Student: The target is a dinitrogenase iron-molybdenum cofactor biosynthesis domain-containing protein: MRPTIVLLSPPQDHQRIAMRIQNAGIYTQGATSDRLDRGEYRFGVDTSEGVLRGFDKDELDEISHRFDGGFQAILLEYSGVRCIRGLLRAILQGASGLLDTNYGELVEYEEVLARFLREPLWDWRSTAAG

The starting design is an 88-residue minibinder: GLEGKTEEELEKEILKEIIKLYKEAKKEVKNLGEKEREKELEKKVKERLKKIDKKYGEFFKYLEKKGEYYDLNFKTVKLHVFKLEEKQ

The predicted pose of the binder on its target:
């Protein structure tokens, strides 16, 4: 299946990011997930409350310590880090939350953006063992 | 090699196989305690996903050459299967 990440945000930032995604290209609603076409790249998008129901209790407990209030999730399907990097720069700027790489890292949005600048070849899939 | 199929057709075929193997593994662990169940499920699913990687390895290499990835990450698989089960 296509690789995924999860964006974990306070409700206010969640709504902001969801709207930014809808405006980041040609956005089409779908039965299983929505589709974003941005340039030559296709992304799967799920902004529903169902994303977090797929997390186990230990994962939710760990994440909850990082937020004062509740949090909501956006699941993004992508084809490669090079393509999703541009989308993340467009949608995460000035927002608060954590990117779950699905490879064992929870990274604050500010650090995600800073790490792209500092490490242009950073790919969370290739650093999973390290 | 699955000549005569589009990338979209292959992706759908692989997804169906992954869903099936996940559900089979879930049945095998259903009688374990909650923490033991998740740990054992991950182990069983990862082992079964090796067969998918082997069967479709040439397609995955083709995608990687195009700068695309078809990933067999357990967390990604779990989230997709869970989402599909909720819609059933």
């Amino acid at each position: 299946m296509r690789p995924t990440i999860v964006l974990l945000s306070p409700p206010q930032d969640h709504q902001r990011i969801a709207m930014r995604i809808q405006n980041a290209g040609i956005y089409t609603q779908g039965a299983t997930s929505d589709r974003l076409d941005r340039g030559e790249y296709r992304f799967g998008v799920d902004t529903s409350e169902g994303v977090l129901r797929g997390f186990d209790k230990d994962e939710l407990d760990e994440i909850s310590h990082r937020f004062d209030g509740g949090f909501q999730a956006i699941l993004l399907e992508y084809s490669g880090v090079r393509c999703i990097r541009g989308l993340l720069r467009a949608i995460l700027q000035g927002a608060s939350g954590l990117l779950d790489t699905n490879y064992g890292e929870l990274v604050e949005y500010e650090e995600v953006l800073a790490r792209f600048l500092r490490e242009p070849l950073w790919d969370w899939r290739s650093t999973a063992a390290g | 090699g699955l000549e005569g199929k589009t990338e979209e057709e292959l992706e759908k075929e692989i997804l169906k196989e992954i869903i099936k193997l996940y559900k089979e593994a879930k049945k095998e662990v259903k009688n374990l305690g909650e923490k033991e169940r998740e740990k054992e499920l991950e182990k069983k699913v990862k082992e079964r996903l090796k067969k998918i990687d082997k069967k479709y390895g040439e397609f995955f290499k083709y995608l990687e050459k195009k700068g695309e990835y078809y990933d067999l990450n357990f967390k990604t698989v779990k989230l997709h299967v869970f989402k599909l089960e909720e819609k059933q």

Where do they meet?

Tutor: Binder helix 3 lies across target T4, G54 and F55, forming salt bridges with target D46, R53, D56, E59 and D100. The preceding loop meets the target's N-terminus and its S79, Y103 and R125. All structures and outcomes here are computed, not measured.

Student: The first trial is Y69Q+K75E. Binder Y69 rests against target P3, S79, G80 and R125, while K75 pairs with target E59 and D100. What happens?

Tutor: Predicted affinity is far lower, and no reliable pose emerges. Glutamate probably repels those acidic partners, though losing the aromatic ring may also matter.

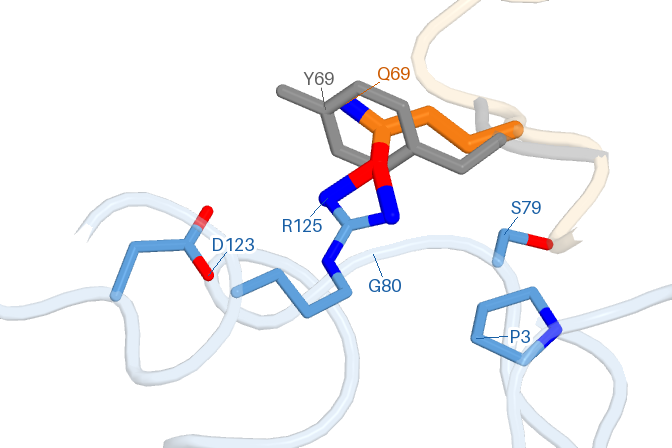
Y69Q near target P3, S79 and R125, with the old side chain gray, the new one orange and target residues blue. The close-ups each come from a single predicted structure, whose polar contacts are dashed; a bond that most other predictions lack is treated as absent in the text.

Student: What about I18S+Y69D+N73M? Besides changing Y69, it replaces I18, which touches target M1, and loop residue N73, which hydrogen-bonds to the target's N102 backbone.

Tutor: It underperforms the start in silico. Its placement is uncertain; lost nonpolar packing and a lost hydrogen bond are both plausible causes.

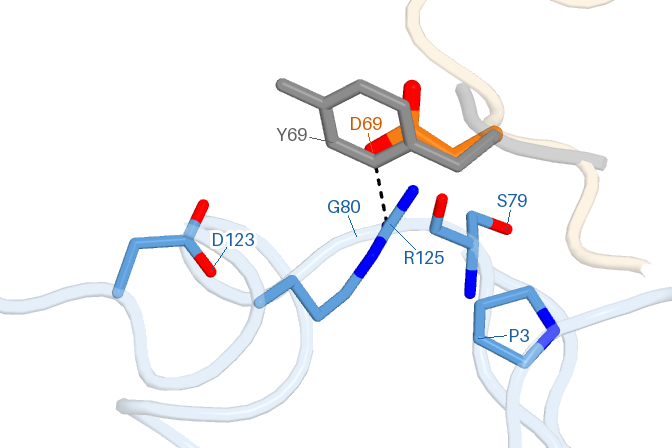
Y69D beside target P3, S79, D123 and R125.

Student: And Y69E+K75F, replacing the ring against target P3 and the lysine by target E59 and D100?

Tutor: This is predicted to bind more weakly than the start, without a dependable pose. Phenylalanine cannot form salt bridges and glutamate poorly mimics a ring, so either could be responsible.

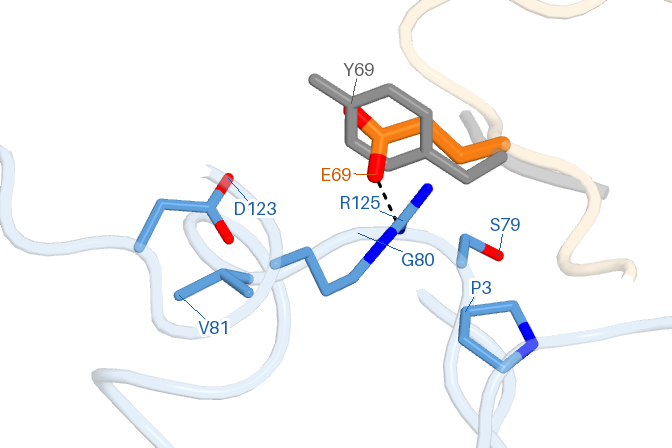
Y69E with target P3, G80, V81 and R125.

Student: H80, on binder helix 3, touches target M1 and hydrogen-bonds to target E77. What does H80F do?

Tutor: Predicted affinity is about the same, so the start is kept. Phenylalanine still lies against M1 but gives up the hydrogen bond, suggesting that bond is dispensable here.

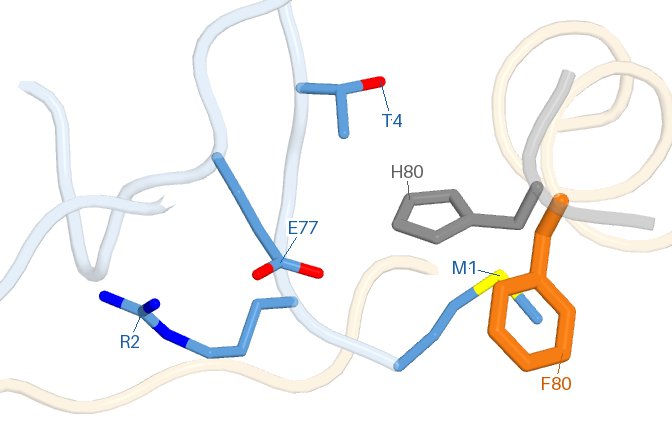
H80F among target M1, R2, T4 and E77.

Student: Next is I18V+Y69W+H80Q. I18 and H80 both touch target M1, and Y69 lies between target P3 and R125.

Tutor: The combination outperforms the start in silico and becomes the best design so far. V18 only grazes target M1, W69 rests on target P3 and R125, and Q80 keeps histidine's contacts with target M1 and E77. These contacts don't explain the gain or single out a mutation.

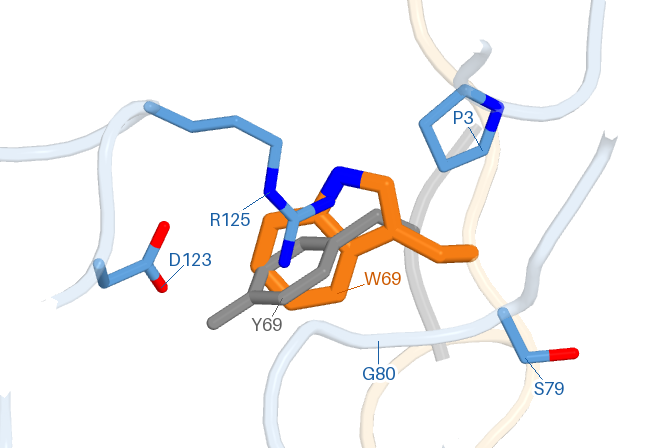
Y69W beside target P3, S79, G80 and R125.

Student: What about D71P+V81L? Binder D71, in the loop, hydrogen-bonds to target Y103 and the M1 backbone; binder V81 hardly reaches M1.

Tutor: It performs much like the best design so far in silico and is not kept. Proline, lacking a backbone NH and a carboxylate, loses those bonds. Binder L81 now meets target M1, and binder E11 bonds to M1's backbone, which may compensate.

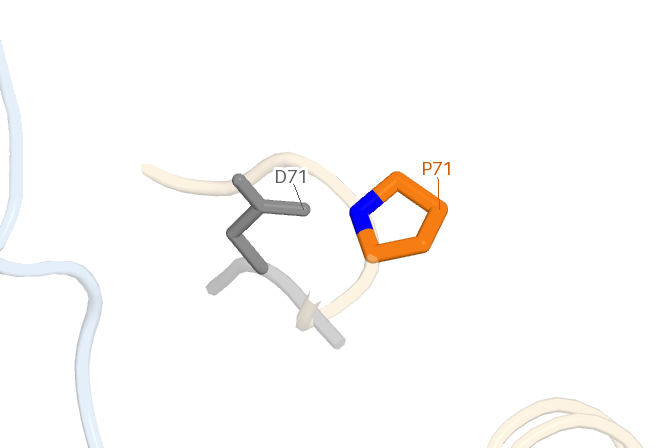
D71P, with the old binder laid onto the new pose.

Student: Then comes L15A+L79Q. L15 on helix 1 touches target M1, and L79 on helix 3 leans on target G54 and F55.

Tutor: This is predicted to bind far more tightly, and both mutations carry forward. A15 still touches M1, while Q79 hydrogen-bonds to target T4 and N102. An amide both donates and accepts hydrogen bonds, so it probably satisfies polar groups that leucine cannot, although the alanine may contribute.

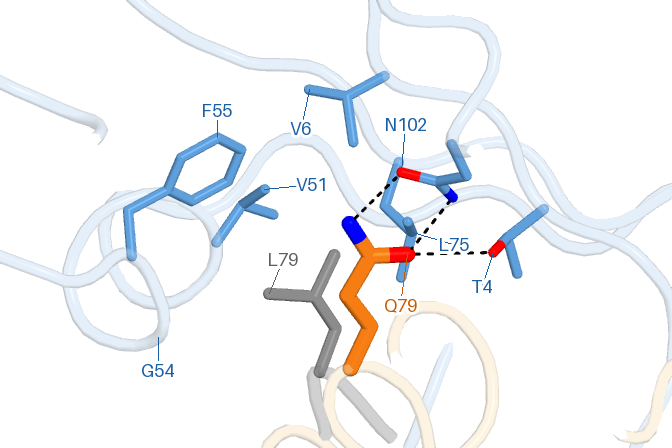
L79Q among target T4, G54, F55 and N102.

Student: E11, on helix 1, touches target R2 and forms a salt bridge with target R42. How does E11Y fare?

Tutor: It is predicted to stabilize the complex and joins the best design so far. Tyrosine stays against R2 and gives up the salt bridge. Its flat ring may suit the arginine better, but the contacts alone don't establish that.

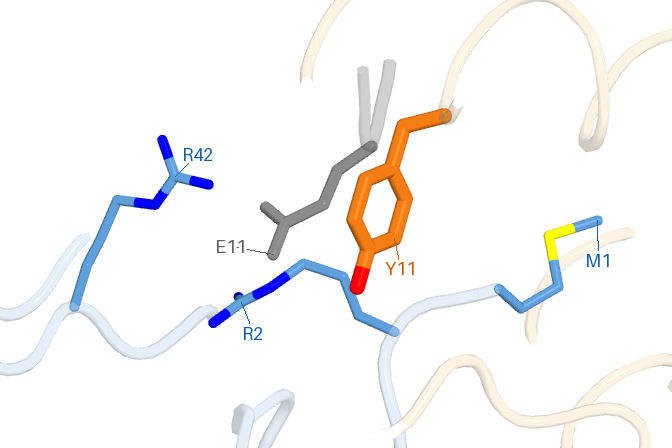
E11Y near target M1, R2 and R42.

Student: And E68F, at a loop position touching target S79?

Tutor: Predicted affinity is lower. Phenylalanine keeps that contact and reaches target Y41, but a salt bridge that the best design so far makes between binder E64 and target R125 disappears. That loss may outweigh the extra packing.

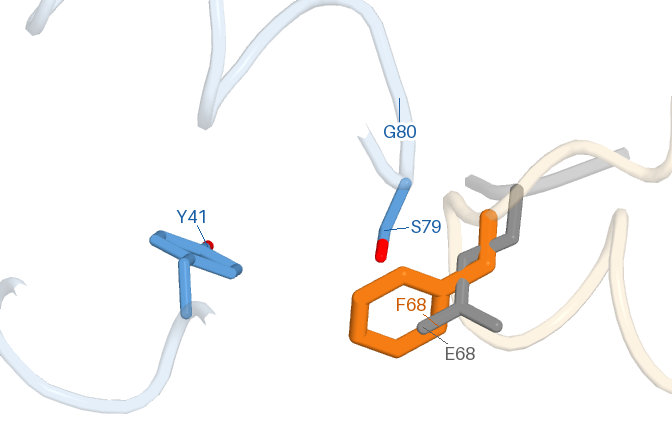
E68F beside target Y41, S79 and G80.

Student: What of G67H+N73Q+Q79L? G67 skims the target's S79 loop, N73 bonds to the target's N102 backbone, and Q79 bonds to target T4 and N102.

Tutor: It underperforms by a wide margin in silico. H67 gains a hydrogen bond to target R82, but Q73 loses its bond, L79 returns to target G54 and F55, and binder T76 lets go of target T4. The broken polar network is the likely cost.

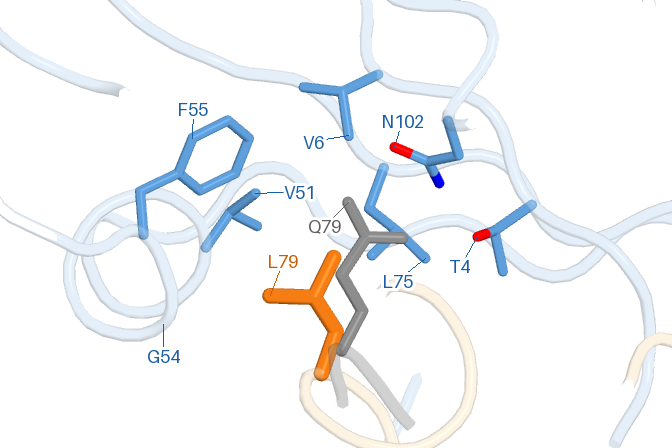
Q79L with target T4, G54, F55 and N102.

Student: K66V+Q79E changes that glutamine by target T4 and N102, plus a helix 2 lysine that brushes target R82. What follows?

Tutor: The pair is predicted to destabilize the complex greatly, leaving no trustworthy pose. Glutamate has glutamine's shape but lacks its hydrogen-bond donor and brings a charge that may be costly to bury. K66V could share the blame.

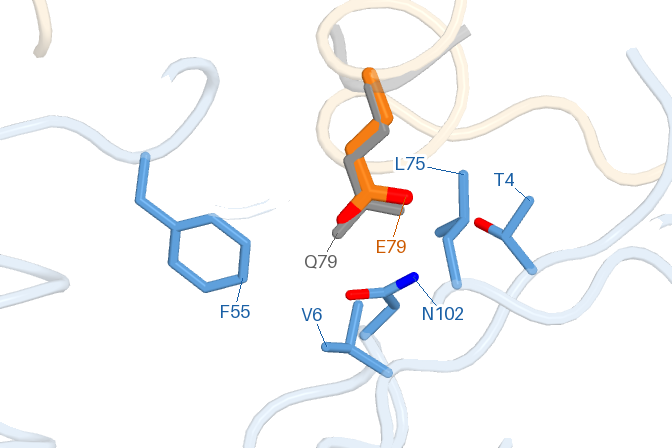
Q79E laid onto the earlier design's pose, near target T4, F55 and N102.

Student: How about I19N+K75V+K78R? I19 touches target M1, K75 pairs with target E59 and D100, and K78 with target D56 and E59.

Tutor: Predicted affinity is far lower, and the binder cannot be placed reliably. Arginine preserves a positive charge, so I suspect the loss of charge at 75 or of nonpolar packing at 19.

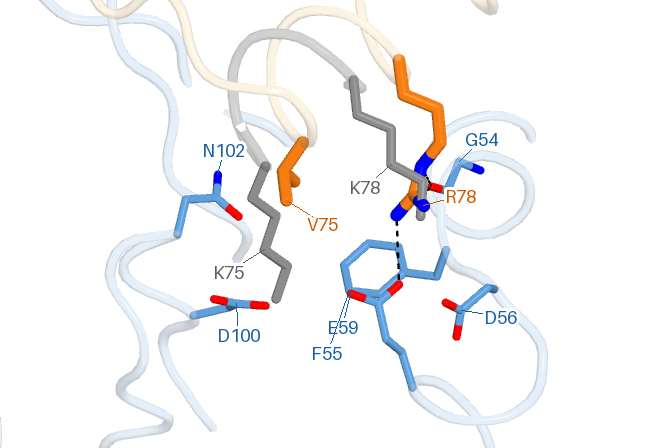
K78R and K75V near target D56, E59 and D100.

Student: Next is E68D+W69Y+Q79F. E68 touches target S79; W69 now contacts target P3, Y78, G80, V81 and R125; Q79 bonds to target T4 and N102.

Tutor: This is predicted to bind much more weakly. D68 scarcely reaches S79, Y69 retains only P3 and R125, and F79 lies against target G54, F55 and N102 without hydrogen bonds. Binder E64 also loses target R125. A bulky ring probably suits position 79 poorly, though the effects are entangled.

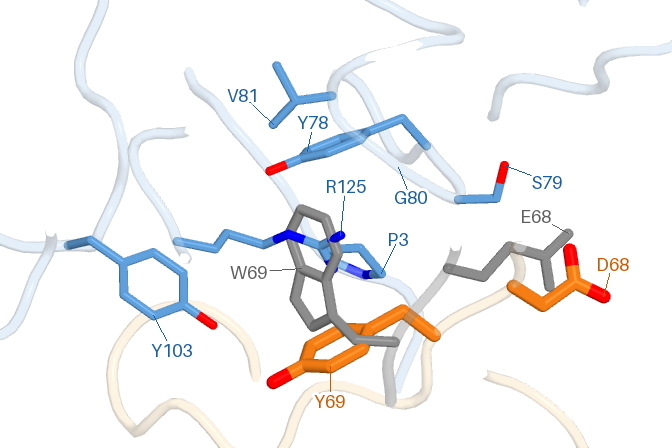
W69Y and E68D by target P3, Y78, S79 and R125.

Student: What does E64I do alone? E64, on helix 2, makes that salt bridge with target R125.

Tutor: It is predicted to destabilize the complex. Isoleucine finds no lasting partner, and binder W69 loses target P3 and Y78, so the bridge may help seat the loop.

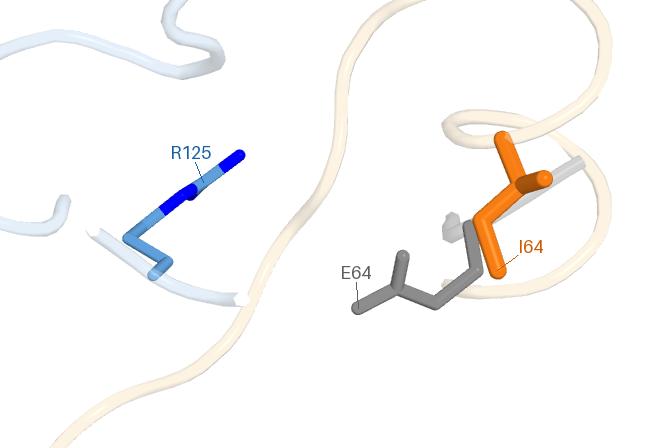
E64I near target R125.

Student: And E64D, shortening the same partner of target R125 while keeping its charge?

Tutor: Predicted affinity is far lower. Aspartate makes no steady contact, and binder W69 slips from target Y78, G80 and V81. Reach seems to matter as well as charge, though the contacts don't explain why this costs more than isoleucine.

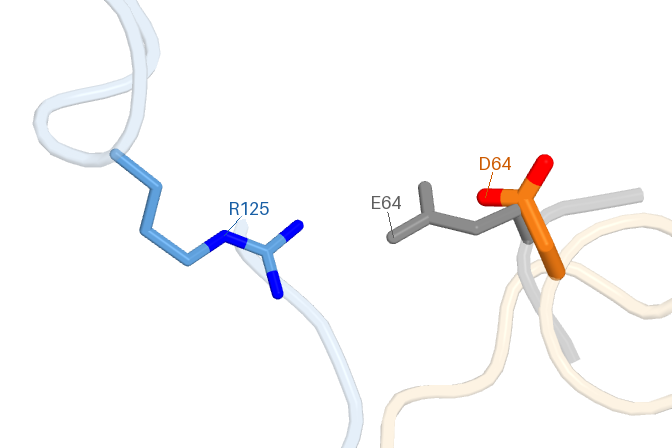
E64D near target R125.

Student: What about E64Y+D71L+K83V? E64 pairs with target R125, D71 bonds to target M1 and Y103, and K83 on helix 3 now touches target T32 and pairs with target E77.

Tutor: It underperforms heavily in silico, with no credible pose. These uncharged replacements cannot form salt bridges, a plausible cause, but their individual shares are unknown.

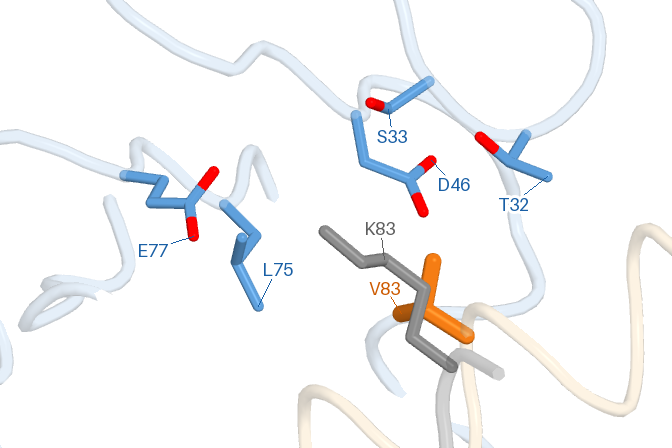
K83V among target T32, D46 and E77.

Student: E68D+T76D alters the glutamate on target S79 and a helix 3 threonine that touches target P3 and hydrogen-bonds to target T4. How does it do?

Tutor: It is predicted to bind far more weakly. D76 hydrogen-bonds to target T4 and N102, yet D68 makes only glancing contacts, binder E64 loses target R125, and W69 leaves target P3 and Y78. The new bonds may not repay burying a charge and disturbing the loop.

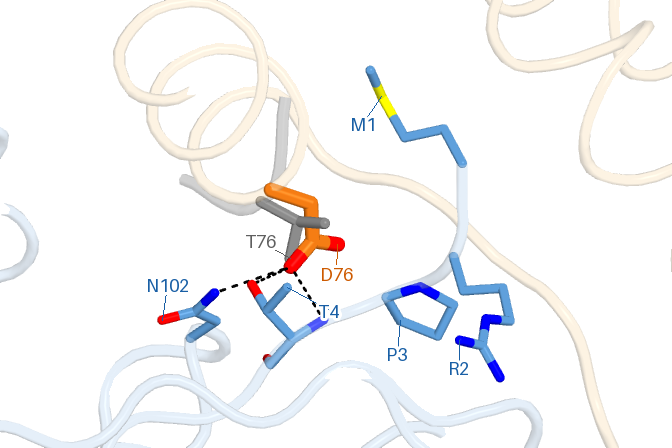
T76D beside target P3, T4 and N102.

Student: And Y11W+D71M+K75H? Y11 rests on target R2, D71 bonds to target M1 and Y103, and K75 pairs with target E59 and D100.

Tutor: Predicted affinity is much lower, and the pose is unresolved. Histidine is shorter than lysine and mostly neutral, so it probably serves the acidic patch poorly; the other mutations may add to the loss.

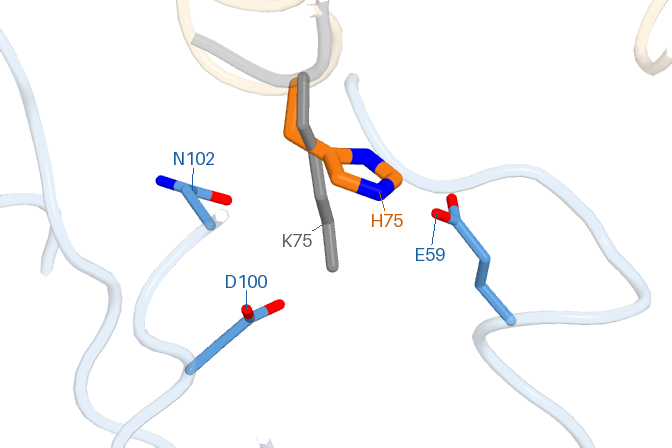
K75H near target E59, D100 and N102.

Student: What does W69Y do by itself, where tryptophan lies among target P3, Y78 and R125?

Tutor: Predicted affinity is essentially unchanged, so tryptophan stays. Tyrosine keeps most of the packing and the backbone bond to target S79, and adds a hydrogen bond to target Y78. Either ring seems adequate, suggesting that the drop with E68D+W69Y+Q79F depended on the other mutations.

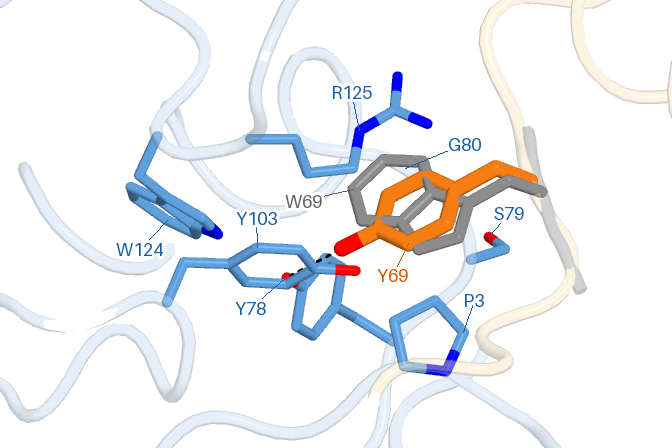
W69Y among target P3, Y78, S79 and R125.

Student: Which design is best overall?

Tutor: The one carrying E11Y+L15A+I18V+Y69W+L79Q+H80Q, which is predicted to bind far more tightly than the start, with a confidently modelled interface: GLEGKTEEELYKEIAKEVIKLYKEAKKEVKNLGEKEREKELEKKVKERLKKIDKKYGEFFKYLEKKGEWYDLNFKTVKQQVFKLEEKQ

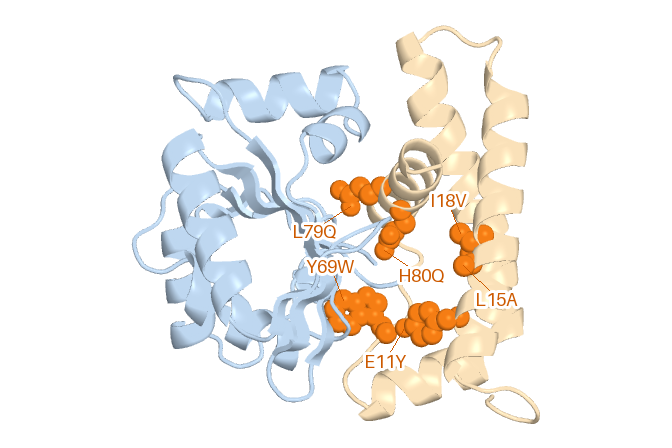
The final complex, with the target pale blue, the binder pale orange and side chains that differ from the start as orange spheres.

Student: So what does this target want from a binder?

Tutor: The predictions favor neutral polar side chains at the center of helix 3: T76 bonding to target T4, and Q79 to target T4 and N102. Around them, binder K75, K78 and K83 meet the target's acidic residues. These positions only changed alongside others, so their roles are inferred.

Single mutations give firmer evidence. The predictions favor glutamate at binder position 64, long enough to reach target R125, and tyrosine over glutamate at 11, against target R2. Position 69 accepts tryptophan or tyrosine, and 80 appears tolerant.

They disfavor shortening or neutralizing binder E64 and placing phenylalanine at 68. They also disfavor combinations that remove K75, strip the ring from 69, put an acid at 76 or 79, or make 79 hydrophobic. An added contact appears to be worth little if it unseats the loop or breaks the central hydrogen bonds.